Reading a minibinder interface on a Campylobacterales restriction endonuclease

The surface covered here lies toward the C-terminal end of a restriction endonuclease from Campylobacterales. It takes in one face of a helix, a neighboring loop and the tail of the chain. The binder is a 65-residue miniprotein. None of these designs has been made or tested, so the structures and binding effects are all predictions.

Target sequence: MITNRDIEIFKFINKYGKTYIEVLAKTFFTNEQVARNRINSLAKQNLISYWNTNLMKPRRAIVLTADTKALLEDEFEIKAKNVKLNRTTIQHNILEQITDYHLSLIGSVERTTVSTHQDKLNHIPDFIFTNSNGNKINIEIELSKKSAPRYTKLMQDVAKDNPDAIIYILDSSSKIKSFASIMPKWQKLYFISIDELIKNISEIGQIKPIPQEQSLFDSPI

Starting binder: MKLEVVTKEGTVAVVEVKDLEEAKRAREEIKDRLRREGRAGEKFNFILEADNGEVVINSIILQPR

A model of the two together, with the target as the first chain:
């Protein structure tokens, strides 16, 4: 039996080409066991299949079967994507999917690419999020630190693009102090873990990124 | 030190300054110029780059006098 939630899961998988239990546990379900139980049931119905990642974690990707792609096309007029599995940057993709899901609940999320934004932006973020107030926020998913000079150049480019805010999403809150210490000081720049994003999603939607004027010299450098 | 003022339409000022006091004066002069140009209410990013490569970015909505 296919539920409305199952249909939304299929649409979500179609958007990315694949998903993972780790994503579903933080989006459509409350935990990994509940997610695994439902996905195993859908696999028995030949509505999804597992693909081996050849990694210890995640061990398997979740993809749509031909039957489910046909369902999306025939019943919902949704074009099925034929996406090859890419084994690089899986952890980044997991955070991208979780982030996109939660931000989409409170605003509009645009995935940015070189082909769509190369001539429009000095720096292409992972997403542009537009909140309910119309503020445009650069979303950056960051798993490992770049050098301080590289972040300096990157933030100077972002300043020319002039988003209303920039949010760096990290896989752990324990990394926030270290990342912030090598970034330029900027009132528009925020750091949050993926778990804090999920917990505080309504506050993210309420960011008012119009900064108060302040002296460059009132804050320690 | 370099003070650069940017918008999404491009760079509106670049000034070399010798210290923080000169940067403060340049910032206020640039703000006054932008007010005279009728640009109060617009958003500007003030980028101060120290000689050691450290950067501070201050985003403002330019206030009328």

Residues numbered up to 65 belong to the binder, and higher numbers to the target. At the start, binder strand 4 runs along the target loop from Pro184 to Lys188, strands 1 and 3 meet the target helix around Ala159, and binder helix 1 faces the tail around Phe217. Each candidate is made from, and compared with, the best design so far, called the parent sequence.

1. Re: Ile57Val + Ile60Phe, the candidate is predicted to bind far more loosely. Ile57, on strand 4, packs against target Met155, Ala159 and Trp186 and pairs its backbone with Lys185, while Ile60 only grazes Glu213. The model finds no reliable placement for the candidate. Valine may underfill the hydrophobic patch, or phenylalanine may crowd the edge.

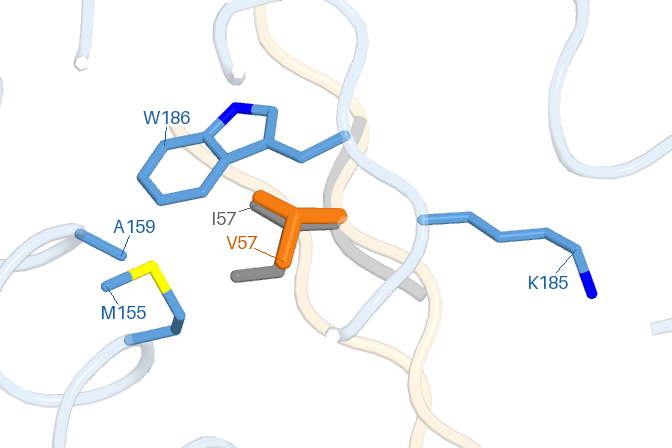
Ile57Val near target Met155, Ala159, Lys185 and Trp186, with the old side chain gray, the new one orange and the target's residues blue. Each close-up shows one of several predicted models, with close polar atoms joined by dashes; some don't hold up in repeat predictions, and the text doesn't count them.

2. Arg27Trp + Phe46Met against the parent sequence is a predicted tie. On helix 1, Arg27's hydrogen bond to target Ser215 gives way to tryptophan packing on Phe217. On strand 3, Met46 also reaches Phe217, where Phe46 only brushed Leu216. Val55 loses its backbone bond to Lys185, so the added nonpolar contact may just offset the lost bonding. Neither replacement is kept.

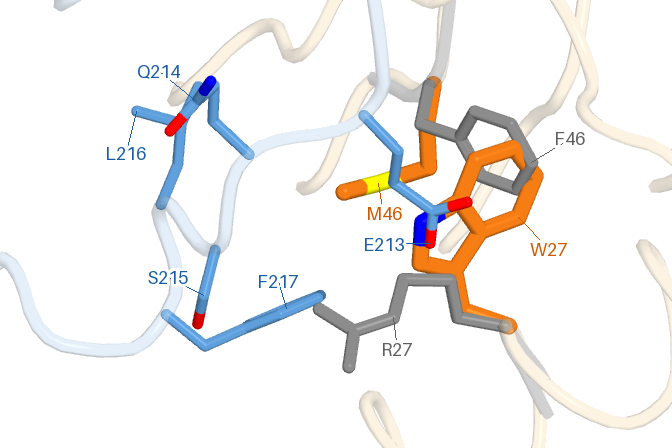
Arg27Trp + Phe46Met beside the target stretch from Glu213 to Phe217.

3. With Leu20Arg + Asn58Glu, predicted binding goes up. On helix 1, Arg20 keeps leucine's packing on target Phe217 and adds hydrogen bonds to the backbone of Asp218 and Ser219, as suits a long side chain with a polar tip. On strand 4, Asn58 bonded to Gln187 and the Gln214 backbone and touched Leu216; Glu58 instead bonds to Ser215 and packs on Ser215 and Phe217. A better hold on the tail seems to outweigh losing the Val55 backbone bond to Lys185. This becomes the parent sequence.

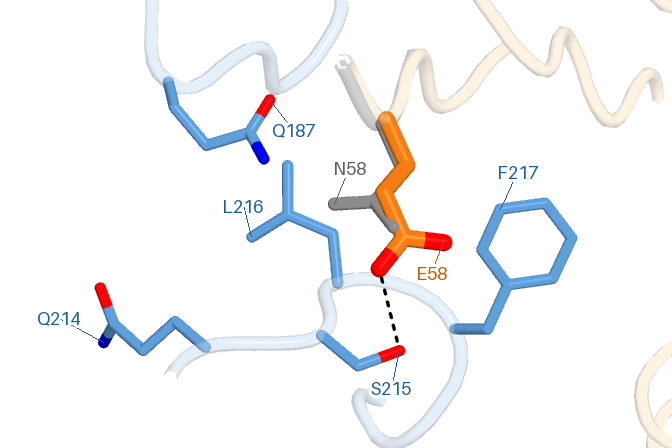
Asn58Glu with target Gln187 and Gln214 through Phe217.

4. If Arg20Lys + Ser59Ala is made, binding is likely to be poorer. Lys20 still bonds to the target's Ser219 backbone and touches Ile221, but gives up Phe217 and Asp218. On strand 4, Ala59 keeps the backbone bond to Gln187 and packing on Lys188, and adds Ile210, but has no hydroxyl for Trp186. Binder Asn45 picks up Trp186, while Arg27 lets go of Ser215. The lost polar contacts plausibly account for the drop, and the parent sequence stays.

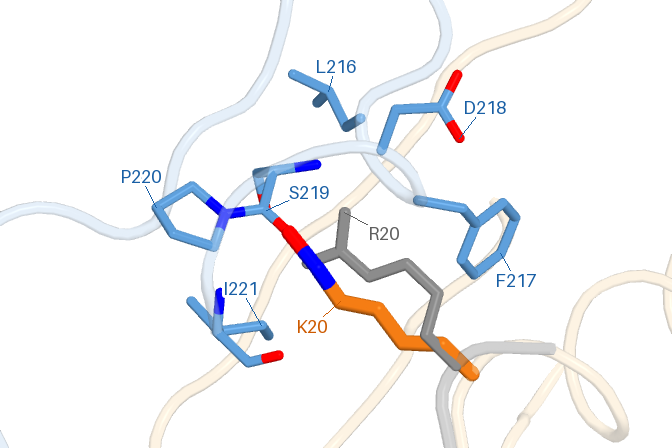
Arg20Lys along the target tail from Leu216 to Ile221.

5. Modeling suggests that Val56Lys + Glu58Ser costs the binder much of its affinity. Both strand 4 positions hold the target tail in the parent sequence, Val56 at Leu216 and Glu58 at Ser215 and Phe217. The candidate has no dependable docked structure. Lysine brings charge to a nonpolar contact and serine has little reach, so either could be responsible.

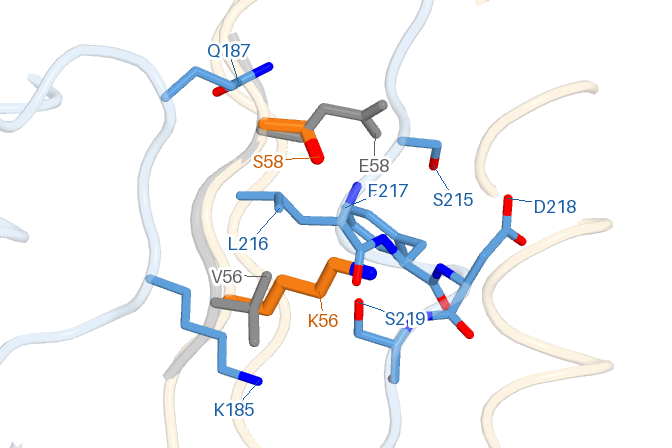
Val56Lys + Glu58Ser laid onto the parent's pose, near target Lys185, Gln187 and Ser215 through Ser219.

6. Re: Glu54Trp + Glu58Thr, the expected binding is far looser. Glu54, on strand 4, normally rests against target Ile221. Tryptophan might seem a natural partner for isoleucine, but its bulk needs room, and short, branched threonine may not reproduce Glu58's contacts with Ser215 and Phe217. With no trustworthy model of this complex, these remain guesses.

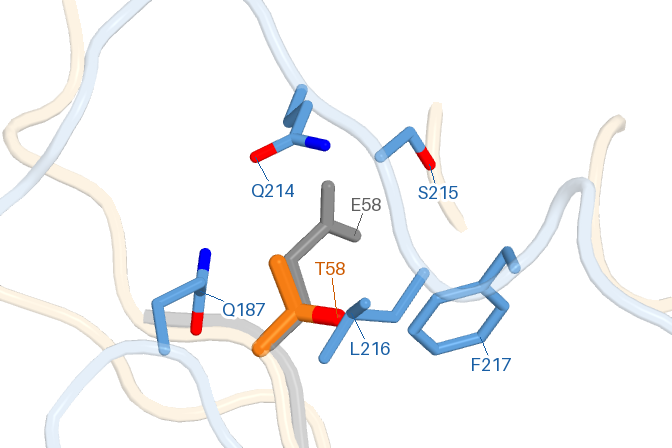
Glu58Thr laid onto the parent's pose, with target Gln187 and Gln214 through Phe217.

7. Leu3Ile + Ile47Phe against the parent sequence gives the parent a large predicted advantage. Leu3, on strand 1, packs on target Phe217, and Ile47, on strand 3, sits against Ala159. The candidate cannot be placed with confidence. Leucine to isoleucine preserves size, whereas an aromatic ring may not fit so close to the target helix, though this pair alone cannot assign the cause.

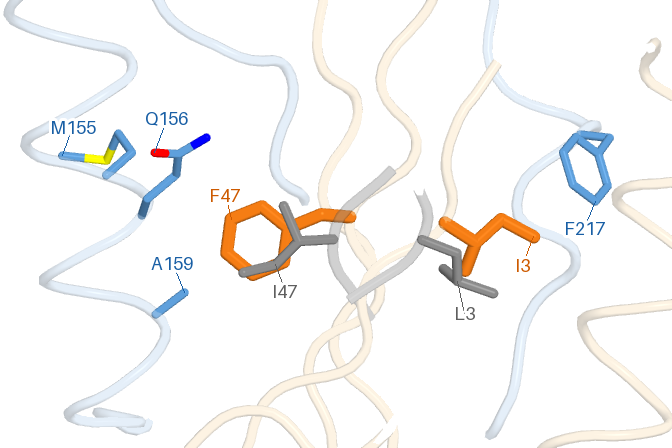
Leu3Ile + Ile47Phe with target Met155, Gln156, Ala159 and Phe217.

8. With Gly53Pro + Ser59Leu, predicted binding falls sharply, and no convincing complex emerges. Gly53, at the start of strand 4, hardly contacts target Thr152, but proline would restrict the backbone there. Leu59 removes the hydroxyl that bonds to Trp186 and adds bulk beside Lys188. Either could disturb how the strand lies along the target loop.

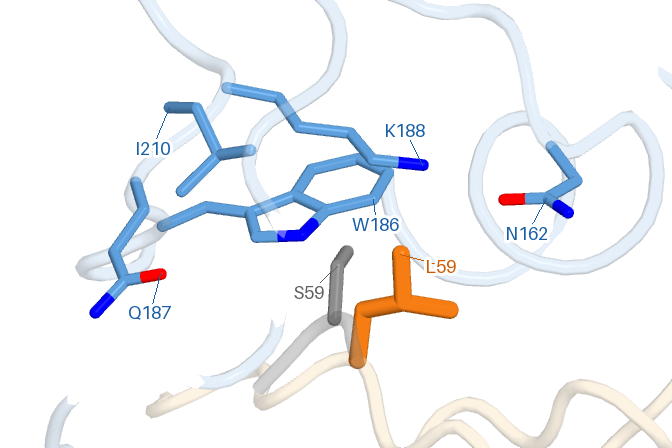
Ser59Leu among target Asn162, Trp186, Gln187, Lys188 and Ile210.

9. If Lys8Leu + Val55Asp is made, binding is likely to be much poorer. Lys8, in a binder loop, only skims target Lys160, Asp161 and Asn162, whereas Val55 on strand 4 packs against Thr152 and Pro184. The candidate's position on the target is unresolved. Aspartate is the likelier suspect, since it favors strands less than valine and is costly to shield from water.

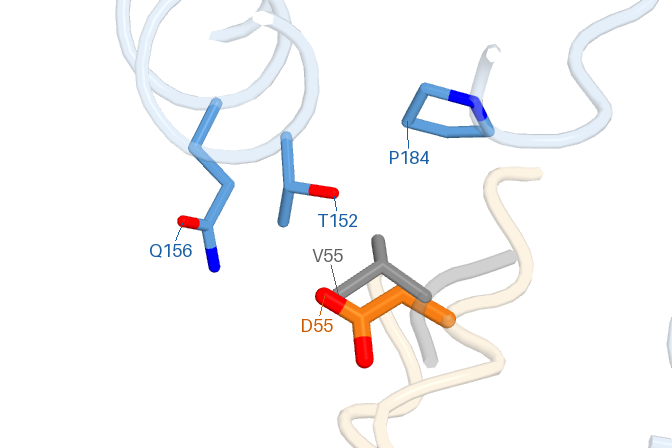
Val55Asp laid onto the parent's pose, near target Thr152, Gln156 and Pro184.

10. Modeling suggests that Lys24Asn + Ile47His brings a large loss of affinity, with no settled binding mode. Lys24, on helix 1, forms a salt bridge with target Asp218, which neutral asparagine cannot replace. Histidine puts a polar ring where Ile47 meets Ala159. Both rings tried at position 47 accompany a steep drop, although each comes with another replacement.

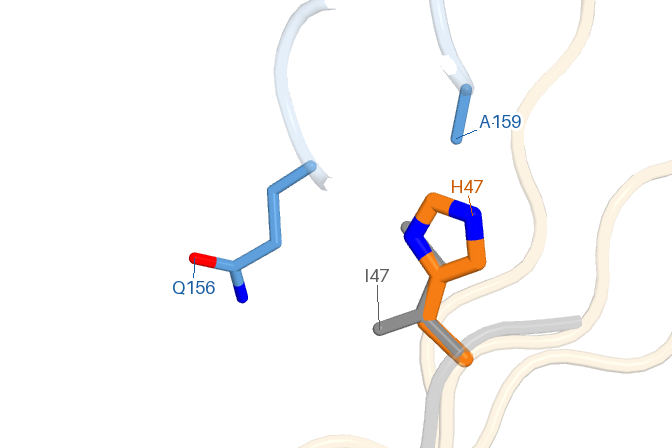
Ile47His laid onto the parent's pose, beside target Gln156 and Ala159.

11. Re: Glu58His + Ser59Lys, the candidate is predicted to bind far more loosely and has no reliable placement. Histidine replaces the carboxylate that bonds to target Ser215. Lysine replaces the hydroxyl that bonds to Trp186 and would put a long, positive side chain beside Lys188. Crowding and repulsion are both plausible.

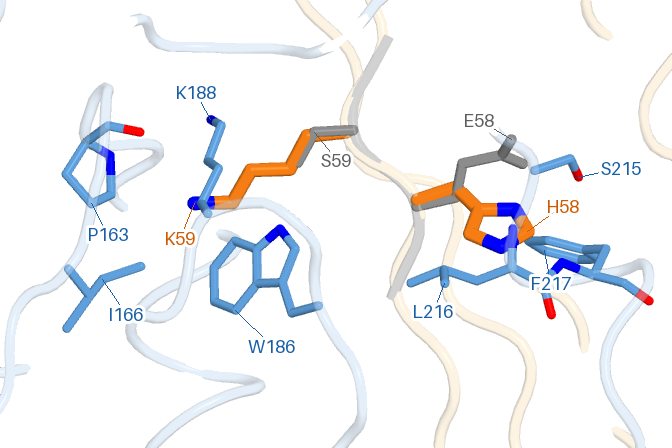
Glu58His + Ser59Lys laid onto the parent's pose, near target Trp186, Lys188 and Ser215 through Phe217.

12. Thr7Asn + Lys8Glu against the parent sequence gives the candidate the predicted advantage. Both loop residues previously make only glancing contact. Asn7 remains peripheral, near target Ala159, Lys160 and Asn162, but Glu8 pairs its backbone with Lys160 and both packs on and hydrogen-bonds to Asn162. The loop now appears anchored at the end of the target helix. This becomes the parent sequence.

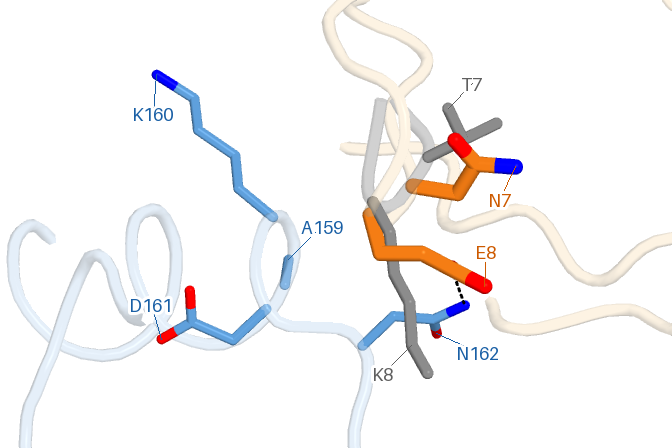
Thr7Asn + Lys8Glu beside target Ala159, Lys160, Asp161 and Asn162.

13. With Glu58Gln + Ser59Thr, predicted binding goes down. In the current parent, Glu58 bonds to the backbone of target Leu216; Gln58 bonds to the Gln214 backbone instead and packs on Phe217. Thr59 preserves serine's contacts with Trp186, Gln187 and Lys188. Binder Lys43 also comes close to target Lys188, and these like charges may contribute to the decline. The parent sequence stays.

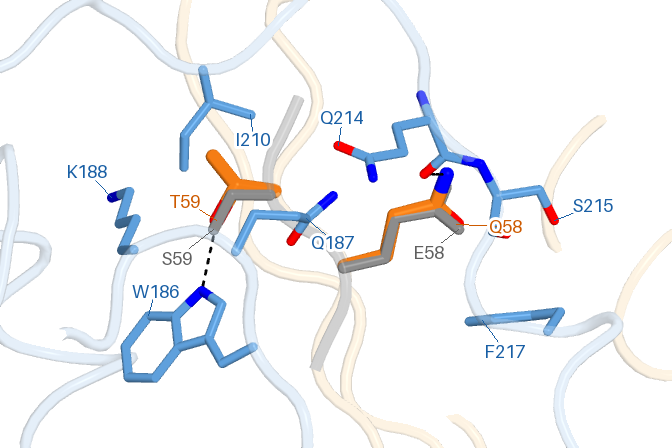
Glu58Gln + Ser59Thr with target Trp186, Gln187, Lys188, Ile210, Gln214, Ser215 and Phe217.

14. If Glu8Lys + Glu58Gln is made, binding is likely to be much poorer. Lys8 keeps the backbone bond to target Lys160 but loses Asn162. Gln58 retains the bond to Leu216 and packs on Ser215 and Leu216. Although Val55 regains its backbone bond to Lys185, Arg20 loses Ser219 and Glu54 loses Ile221. The drop exceeds that of the previous Gln58 candidate, which hints that Glu8 matters. Neither replacement is kept.

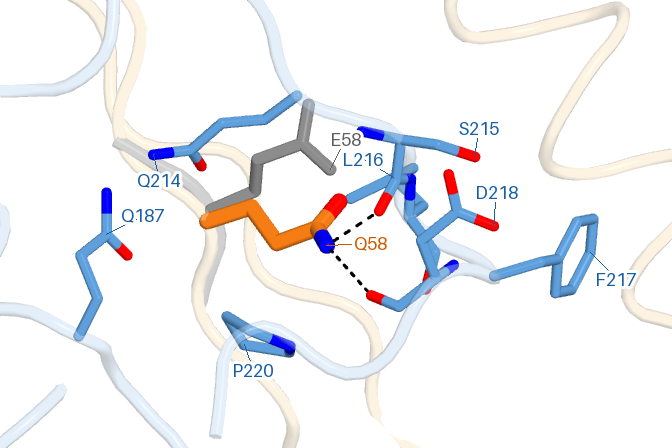
Glu58Gln near target Gln187, Gln214 through Asp218, and Pro220.

15. Modeling suggests that Val6Lys + Arg27Met sharply reduces affinity, leaving no credible docked structure. Val6, on strand 1, packs on target Ala159 and Lys160, so lysine would bring like charges together. Methionine cannot reproduce Arg27's bond to Ser215, though it might still touch Phe217. The earlier Trp27 candidate lost that bond and tied, which casts more suspicion on Lys6.

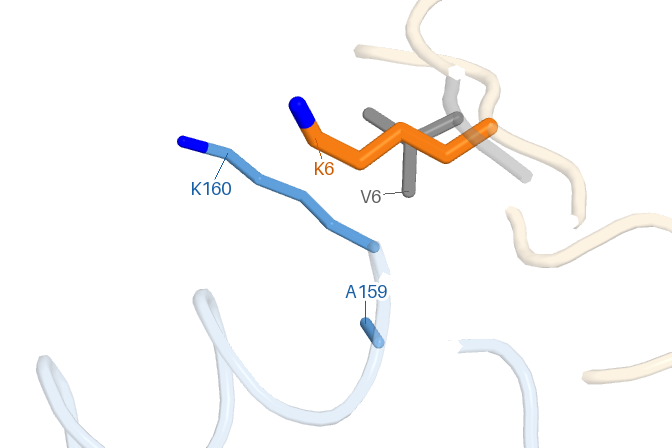
Val6Lys facing target Ala159 and Lys160.

16. Re: Leu3Ile + Glu54Lys, the candidate is predicted to bind more tightly. Ile3 packs on target Phe217 as leucine did, and Lys54 touches Ile221 as glutamate did, so the contacts do not explain the gain. Lysine may suit the tail's negative charge better. Both replacements are kept, and the tolerance of Ile3 here points to Ile47Phe as the trouble in candidate 7.

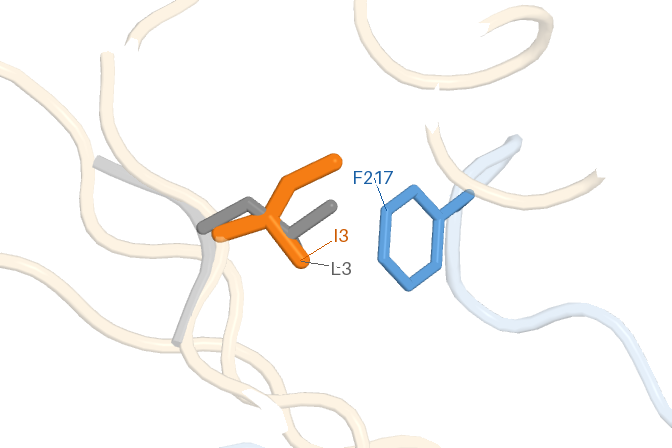
Leu3Ile against target Phe217.

Candidate 16 is the best design overall, with a confidently modeled interface and far better predicted binding than the start. It carries Leu3Ile + Thr7Asn + Lys8Glu + Leu20Arg + Glu54Lys + Asn58Glu.

Final binder: MKIEVVNEEGTVAVVEVKDREEAKRAREEIKDRLRREGRAGEKFNFILEADNGKVVIESIILQPR

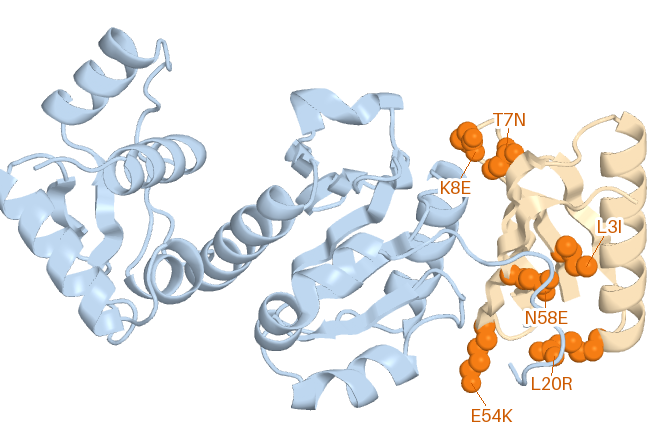
The final complex, with the target pale blue, the binder pale orange and the side chains that differ from the start as orange spheres.

So what does this target want? Since the replacements come in pairs, individual preferences are inferences. Along the target helix and loop, the predictions favor compact, branched hydrophobic side chains: Val6 and Ile47 at Ala159, Val55 at Thr152 and Pro184, and Ile57 at Met155 and Trp186, with its backbone paired to Lys185. They favor a small hydroxyl, Ser59, at Trp186 and an acceptor, Glu8, at Asn162. Binder Asn45 and the salt bridge from Lys43 to target Asp164 persist but were never varied.

On the target tail, the predictions favor nonpolar packing surrounded by long polar side chains. Binder Ile3, Ala23, Phe46 and Leu48 gather around Phe217, Val56 covers Leu216, and Lys54 meets Ile221. Arg20 and Glu58 bond to the tail's backbone, Lys24 pairs with Asp218, and Arg27 reaches Ser215, though that bond appears negotiable.

The predictions argue against charge at binder positions 6, 55 and 56, rings at 47, shortening Ile57, proline at 53 and bulk at 59. They also favor keeping Glu58, since every candidate that replaces it is predicted to bind less well.